# Side-chain substitutions in a nanobody against a Citrobacter regulator

The target is a helix-turn-helix transcriptional regulator from Citrobacter.

Target sequence: MAVTVLTNNSYLRIGIKELMRNSNLMDDVIVLDLDSFNSLYELIGELEVLRLPKNKRLTYVGSKSIIFRLMDKLNPIPVSESLLRIKNDISAIKLSTFKELKEMVNQYHQLSLLTVRERQCLHALCQEENILRSAKLTNMTEKTFYTMVRNVTSKLNLQGLLQLRVFLSKEF

Starting nanobody, numbered sequentially along the chain: QVQLQESGGGLVQAGGSLRLSCAASGSTDGILGMGWYRQAPGKQREFVAISPKYAIDYAGSVKGRFTISRDNAKNTVYLQMNSLEPEDTAVYYCNVVIRYVHYWGQGTQVTVSA

Structure prediction before any mutation:
């Protein structure tokens, strides 16, 4: 029985499979390498297309990609260290269900964490590449607009406007 | 608009092999998966195999006998069918998933004689 590892990194796939080879816990677990996906859309698509049994449990590995940051509430495991540490962390952490993953991703796609004003700022950012012109599209001062952008990046666990624009381009 | 072109079907004796191909062209950005379904006369279309980006899934009835593979540069999916049985007789449909929407080919007939 081998754990399922969803990754474009063949060394990571082989390493995790071998490390977990005789683990009773890993027959029902899927390890998602968040660094292998370009968007939450793609991540969900991989699992939807696979038609997985609903009793499968998920865990996540990766580094500092935008997807890794967006997935923070599901306790993704950093792969900066040894495979033994990854094995121990998988055994110790709370695994998630596909339903929980879909609900979290839906919150990002619906922007349900954001206020109406914050969503207005995102819509303006989608319409204009220039931040100052984006601010002018709203009924806000530039100071208020930049404050809203900082609030949005904080709520999404993103490191500023550049990551926010990547998130918007990949998910909308 | 997505166009799916299937090939490789035909008549084969039990125990034989066939290889199906399906090439996707047109608006193919954002393919989530490529795969195969089949429909025998008088039955509902049933799952055969699917390949998203990093994994592969098979129906239990074909596992070990059929192998799915992809050439992502050509947006082409293959189904290698070995140890064919008369129960595998069906129209085989290419399936491509884009933006969670399933697109289907016209189908190719596979007939396995006893």
């Amino acid at each position: 029985m081998a754990v399922t590892v969803l990754t474009n990194n063949s060394y990571l796939r082989i390493g995790i499979k071998e490390l977990m080879r005789n683990s009773n816990l890993m027959d029902d677990v899927i390890v998602l390498d968040l660094d292998s996906f370009n968007s939450l859309y793609e991540l969900i698509g991989e699992l939807e297309v696979l038609r997985l049994p609903k009793n499968k449990r998920l865990t996540y590995v990766g580094s500092k990609s935008i997807i890794f940051r967006l997935m923070d509430k599901l306790n993704p495991i950093p792969v900066s260290e040894s495979l033994l540490r990854i094995k121990n962390d998988i055994s110790a952490i709370k695994l998630s269900t596909f339903k929980e993953l879909k609900e979290m991703v839906n919150q990002y796609h619906q922007l349900s964490l954001l206020t109406v004003r914050e969503r207005q700022c995102l819509h303006a950012l989608c319409q204009e590449e220039n931040i100052l012109r984006s601010a002018k599209l709203t009924n806000m001062t530039e100071k208020t607009f930049y404050t809203m952008v900082r609030n949005v990046t904080s709520k999404l666990n993103l490191q500023g406007l550049l990551q926010l624009r990547v998130f918007l381009s990949k998910e909308f | 608009q997505v166009q799916l072109q299937e090939s490789g079907g035909g008549l084969v004796q039990a125990g034989g092999s066939l290889r199906l191909s399906c090439a996707a062209s047109g608006s193919t950005d954002g393919i989530l998966g490529m795969g195969w379904y089949r429909q025998a006369p008088g039955k509902q279309r049933e799952f055969v195999a699917i390949s998203p980006k990093y994994a592969i899934d098979y129906a239990g009835s074909v596992k070990g006998r059929f192998t799915i593979s992809r050439d992502n540069a050509k947006n082409t999916v293959y189904l290698q069918m070995n140890s064919l049985e008369p129960e595998d007789t069906a129209v085989y449909y290419c399936n491509v998933v884009i933006r969670y929407v399933h697109y289907w080919g016209q189908g190719t007939q596979v007939t396995v004689s006893a």

Every structure and outcome described here is computed, and none is measured.

## 1. L32F, Y54M, D57L and Y100W

The first mutant alters all three binding loops. Binder L32 rests on target Y41 and G45, D57 grazes target L50, and Y100 lies against target Y41 and I44. In CDR2, Y54 occupies a pocket formed by target L6, T7, N8, S36, F37 and E46.

The mutant ranks far worse than the starting design. It has no reliable modelled pose, and no single substitution can be blamed.

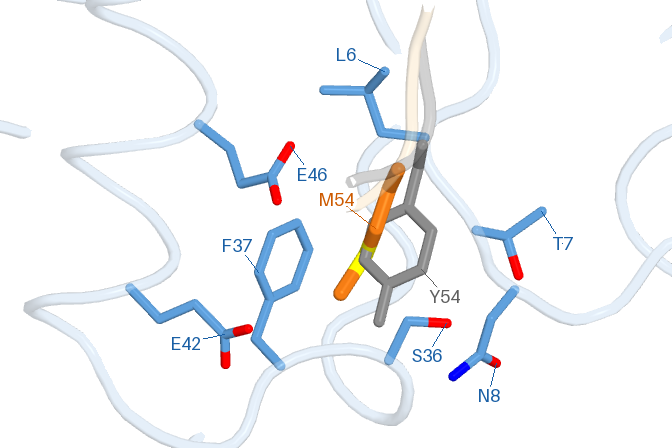
Y54M is shown with the old side chain gray, the new one orange, and target residues including L6, F37 and E46 blue. The close-ups each come from a single predicted structure, whose polar contacts are dashed; the discussion ignores those that don't recur across predictions.

## 2. Y54W and I56V

Besides filling its pocket, binder Y54 hydrogen-bonds to the backbone of target S36. Nearby binder I56 makes no lasting contact.

Predicted binding is much weaker, and the nanobody's placement becomes uncertain. Tryptophan may be too bulky for the pocket, although I56V could contribute.

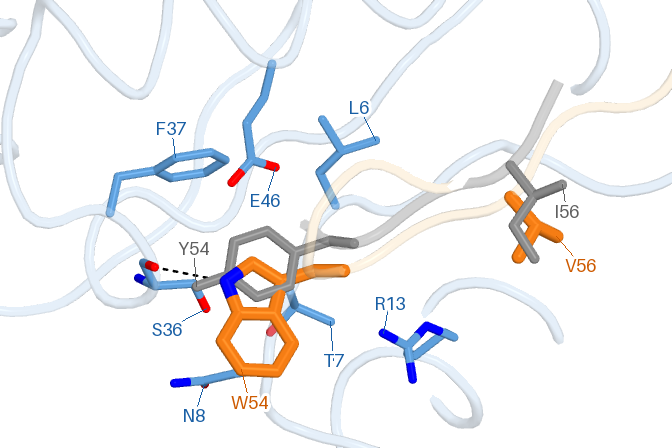
Y54W and I56V appear with target L6, N8, S36, F37 and E46.

## 3. L32Y, D57P, R99K and Y100Q

Binder L32, R99 and Y100 all lean on target Y41, while binder D57 sits at the edge of target L50.

This combination scores far below the starting design. No dependable pose emerges, so contacts cannot explain the loss.

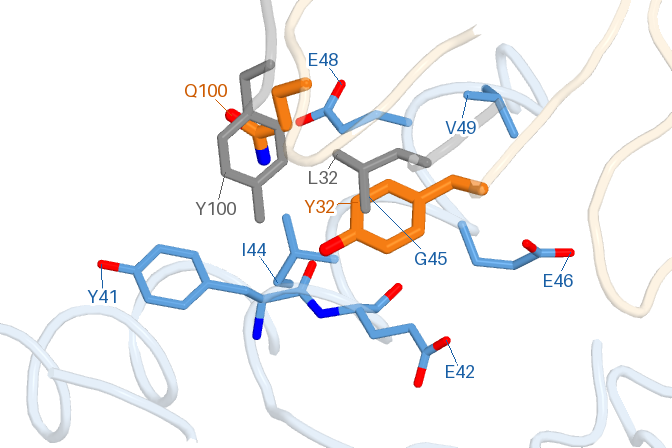
L32Y and Y100Q are drawn beside target Y41, I44 and G45.

## 4. Y54I

Here only the binder's pocket tyrosine changes, giving up its ring and the hydroxyl that reaches target S36.

The mutant ranks better and becomes the best design so far. I54 packs against target L6, T7, F37, E46 and L50, and its backbone gains hydrogen bonds to target T7 and R13. Binder K53 now bonds to the target S36 backbone, while binder G30 and L32 release target Y41. A compact hydrophobic side chain may let CDR2 settle more comfortably.

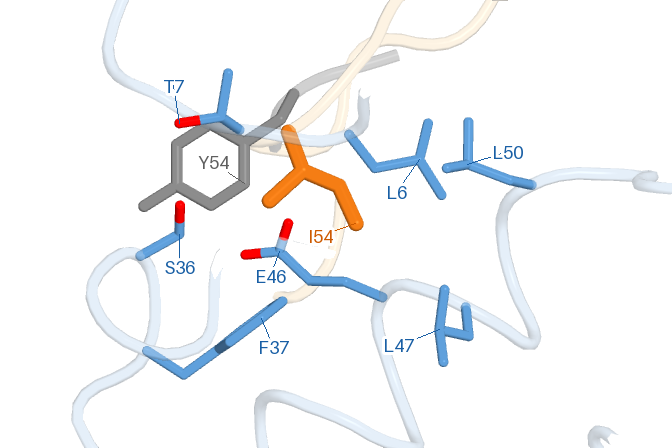
Y54I is shown among target L6, T7, F37, E46 and L50.

## 5. Y58W and Y100A

Binder Y58 only brushes target R51. Binder Y100 packs against target Y41 and G45 and hydrogen-bonds to their backbones.

The pair is computed to be unfavorable relative to the Y54I design. The pose shifts, with W58 reaching target T4, L50, L52, P53 and K56, while A100 holds no steady contact and binder P52 and K53 lose packing on target E46. The new contacts may come at the expense of the central fit.

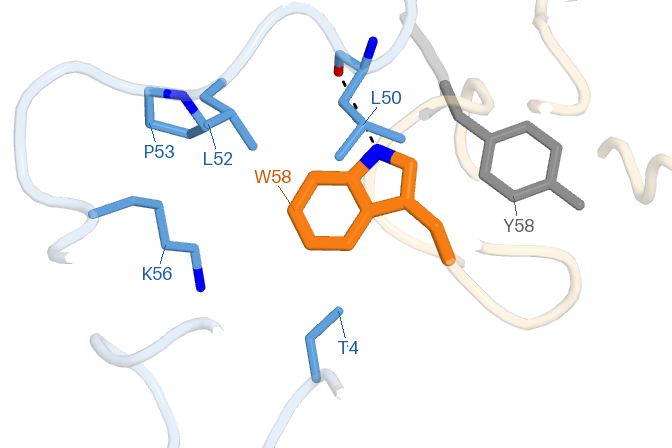
Y58W appears with target T4, L50, L52, P53 and K56, with the old binder overlaid on the new pose.

## 6. P52Y

Binder P52, in CDR2, sits against E46, V49 and L50 of a target helix.

Tyrosine here is predicted to be very harmful. No reliable pose remains, probably because a large ring cannot fit between loop and helix.

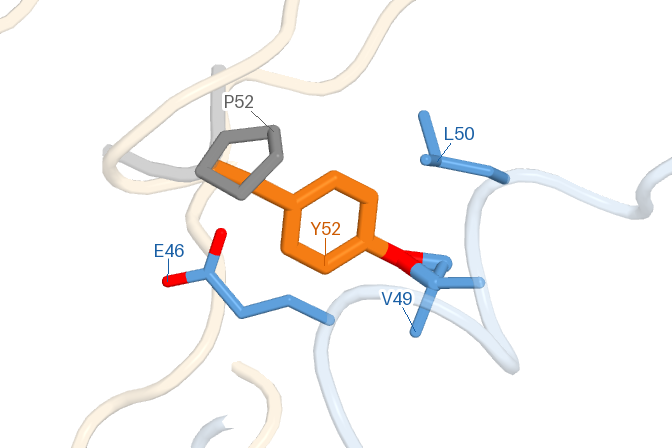
P52Y is drawn with target E46, V49 and L50.

## 7. P52G and A55S

The same proline gives way to glycine, and binder A55, which touches target L50, gains a hydroxyl.

Predicted binding is stronger, and both substitutions join Y54I in the best design so far. G52 hardly meets the helix, while S55 hydrogen-bonds to target E46 through both side chain and backbone. Binder G30 and L32 regain target Y41. The benefit could come from the extra room, the new hydrogen bonding or both.

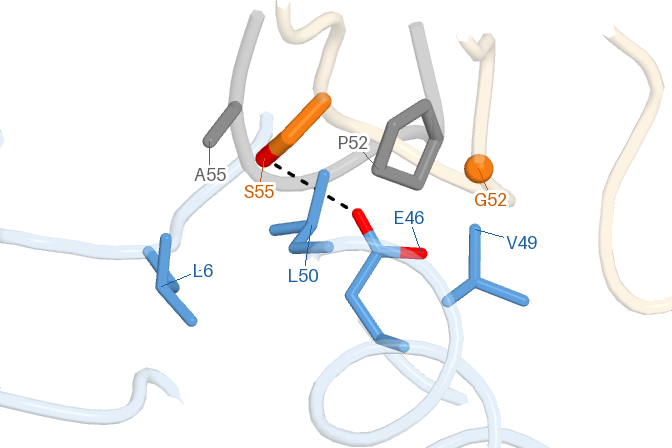
A55S and P52G are shown near target L6, E46, V49 and L50.

## 8. I50L, I54F, S55N and R99G

Binder I50 rests on target V49, I54 fills the pocket, S55 bonds to target E46, and R99 contacts target Y41.

The mutant scores far below the best design so far and cannot be placed with confidence. Larger side chains at 54 and 55 may crowd the loop, but neither is isolated here.

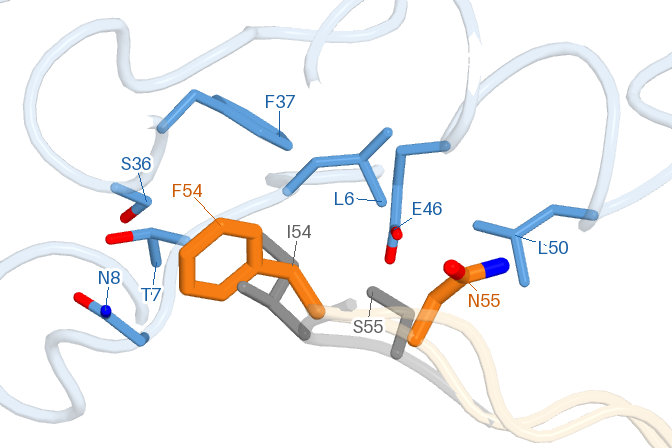
I54F and S55N are overlaid on the earlier design's pose, beside target L6, F37, E46 and L50.

## 9. I54L

Binder I54, touching target L6, T7, N8, S36, F37 and E46, is exchanged for its isomer.

Leucine ranks worse. It meets the same target residues, so the contacts leave the difference unexplained.

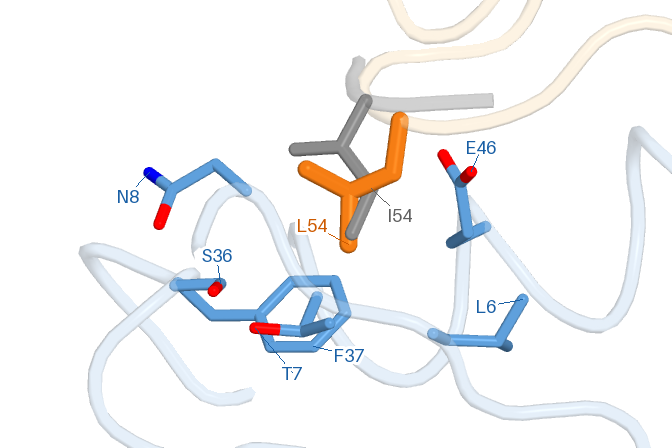
I54L appears among target L6, T7, N8, S36, F37 and E46.

## 10. R99K

In CDR3, binder R99 packs against target Y41 and also bonds to it through its own backbone.

The substitution is predicted to be harmless, but brings no gain and is not kept. K99 loses the packing and retains the hydrogen bond, suggesting that the arginine side chain adds little.

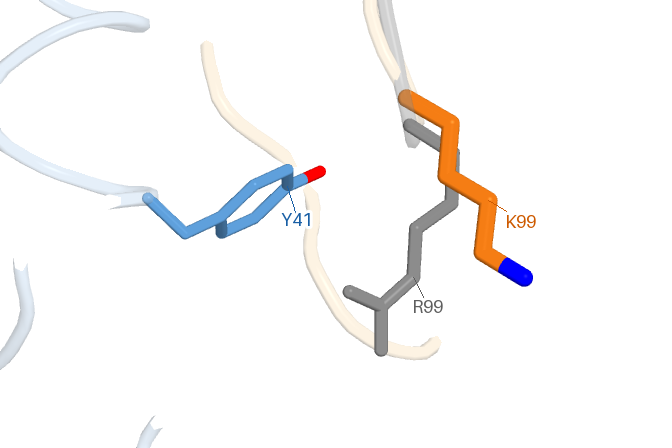
R99K is drawn beside target Y41.

## 11. Y100G

Binder Y100 covers target Y41, I44 and E48 and hydrogen-bonds to the Y41 backbone.

Predicted binding is about the same, and tyrosine stays. G100 merely skims target E48, so the ring's contacts apparently contribute less than their extent suggests.

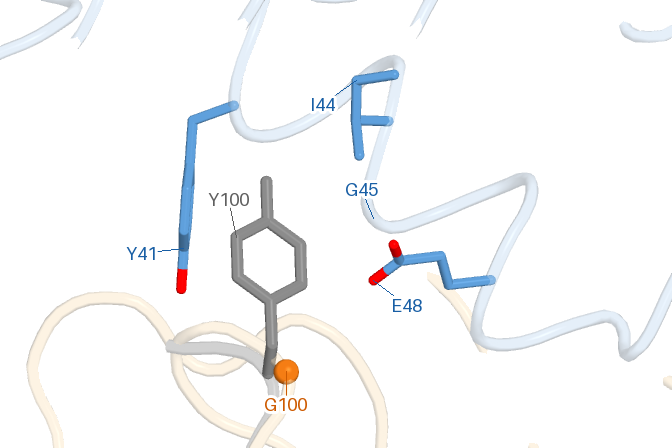
Y100G is shown with target Y41, I44, G45 and E48.

## 12. S55Q and I98Y

Binder S55 bonds to target E46 and touches target L50, while binder I98 has only glancing contact with target Y41.

Together the substitutions are computed to be strongly unfavorable. Q55 reaches target L6 and the V5 backbone but lacks serine's side-chain bond to E46. Y98 finds no steady partner, and binder G30, L32 and R99 lose contacts with target Y41. Either substitution could be disturbing how the loops sit.

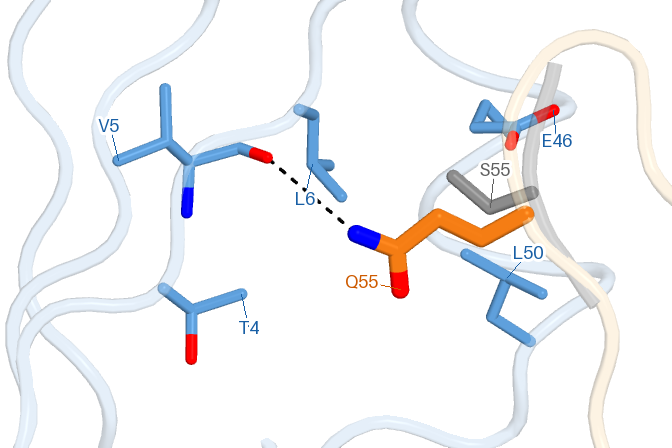
S55Q appears with target V5, L6, E46 and L50.

## 13. G52V

Lacking a side chain, binder G52 scarcely reaches target E46 and V49.

Valine scores below glycine. It packs against target E46, V49 and L50, but binder G30 and L32 lose target Y41, and binder K53 moves its packing from target E42 to N8. As with tyrosine, bulk here seems to interfere with the surrounding fit.

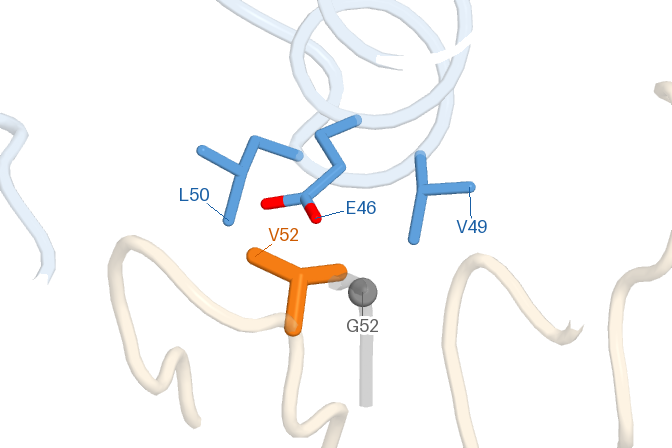
G52V is drawn against target E46, V49 and L50.

## 14. K53L, S55D, D57N and R99K

Binder K53 forms a salt bridge with target E42, S55 bonds to target E46, D57 grazes target L50, and R99 rests on target Y41.

This mutant ranks better, and all four substitutions enter the best design so far. L53 packs against target E42 and D55 against target L6 and L50, both keeping backbone bonds to E46. N57 hydrogen-bonds to the target L50 backbone, binder I50 gains packing on that residue, and K99 has no lasting contact.

Asparagine can donate a hydrogen bond where charged aspartate cannot, which may help, though the credit cannot be divided. The salt bridge and serine hydroxyl appear dispensable in this combination.

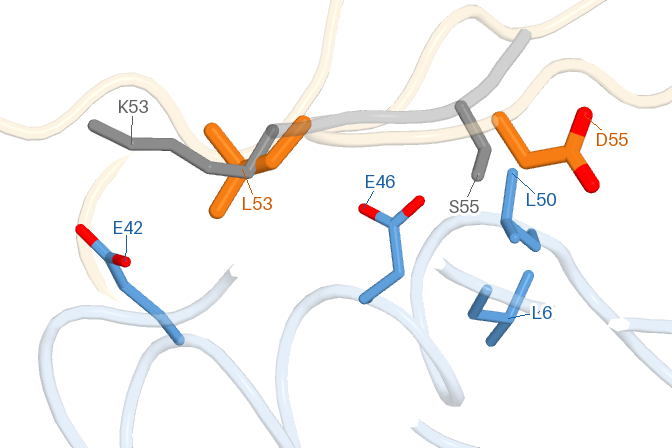
S55D and K53L are shown with target L6, E42, E46 and L50.

## 15. G33S

Binder G33, in CDR1, lies just within reach of target V49.

With serine, predicted binding is far weaker. S33 packs against V49, but binder V97 loses that contact, and framework Y37 loses its hydrogen bond to target R51. Even a small side chain probably takes space that V49 needs.

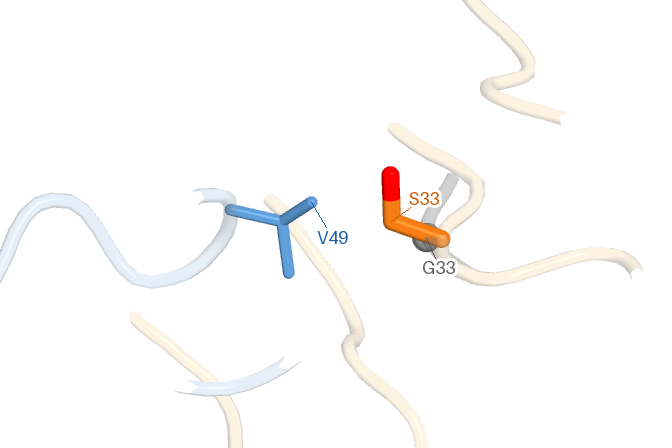
G33S appears beside target V49.

## 16. I54L and V101F

Binder I54 still occupies the pocket, while V101 in CDR3 has no stable contact.

The ranking is essentially unchanged, and neither substitution is kept. L54 preserves the pocket contacts, F101 stays unengaged, and binder L32 and Y100 lose some hold on the helix. Leucine's earlier cost may depend on its neighbors or be offset by V101F.

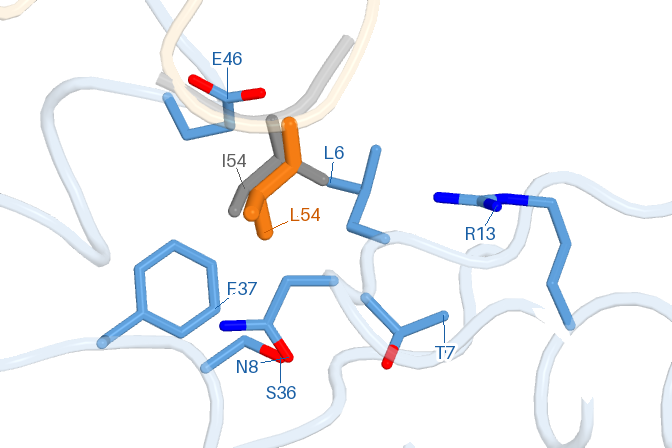
I54L is drawn with target L6, N8, R13, F37 and E46.

## 17. L53I, I54H, I56V and V97F

Binder L53 touches target E42, I54 sits in the pocket, I56 brushes target L50, and V97 meets target V49.

The set is computed to be neutral and is not carried forward. H54 keeps the pocket packing and adds hydrogen bonds to target N8, R13, S36 and E46. I53 adds packing on target E46, while V56 and F97 keep the same partners. The cost of burying a polar ring may cancel the value of its new bonds.

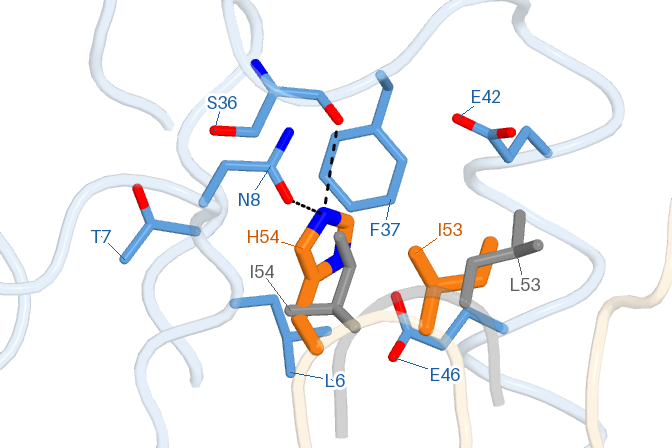
I54H and L53I are shown among target N8, S36, F37, E42 and E46.

## What the predictions favor

The best design overall is mutant 14, which carries P52G, K53L, Y54I, A55D, D57N and R99K relative to the start. It ranks far better than the starting nanobody, and its interface is predicted with confidence.

Final sequence: QVQLQESGGGLVQAGGSLRLSCAASGSTDGILGMGWYRQAPGKQREFVAISGLIDINYAGSVKGRFTISRDNAKNTVYLQMNSLEPEDTAVYYCNVVIKYVHYWGQGTQVTVSA

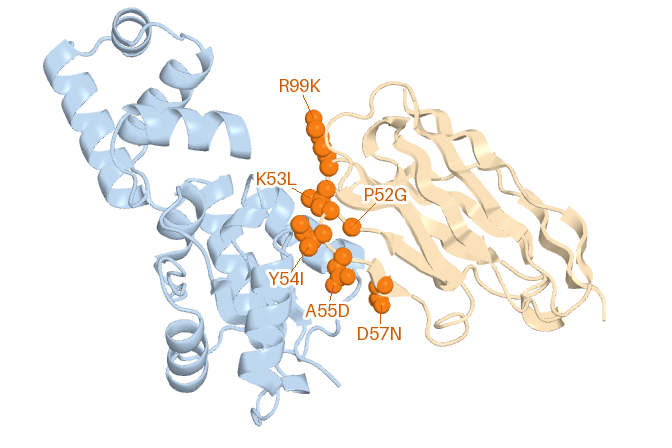
The final complex is shown with the target pale blue, the binder pale orange, and side chains that differ from the start as orange spheres.

CDR2 carries most of the modelled interface, with the backbone of binder residues 53 to 55 hydrogen-bonding to target E46. The predictions favor isoleucine at 54, in the pocket by target L6 and F37, and tolerate histidine or leucine there in some combinations. They also favor glycine at 52 and, as a group, leucine at 53, aspartate at 55 and asparagine at 57.

Around target V49, the preferred arrangement is glycine at binder 33 with hydrophobic side chains at 50 and 97, while framework Y37 and F47 hold target R51. The side chains at binder 99 and 100 appear to matter less.

Above all, the predictions argue against added bulk at binder 33 and 52. Tryptophan, phenylalanine or methionine at 54 and glutamine or asparagine at 55 are also suspect, though seen only alongside other substitutions. Against this target, leaving room for the loops to seat appears to count for more than adding contacts.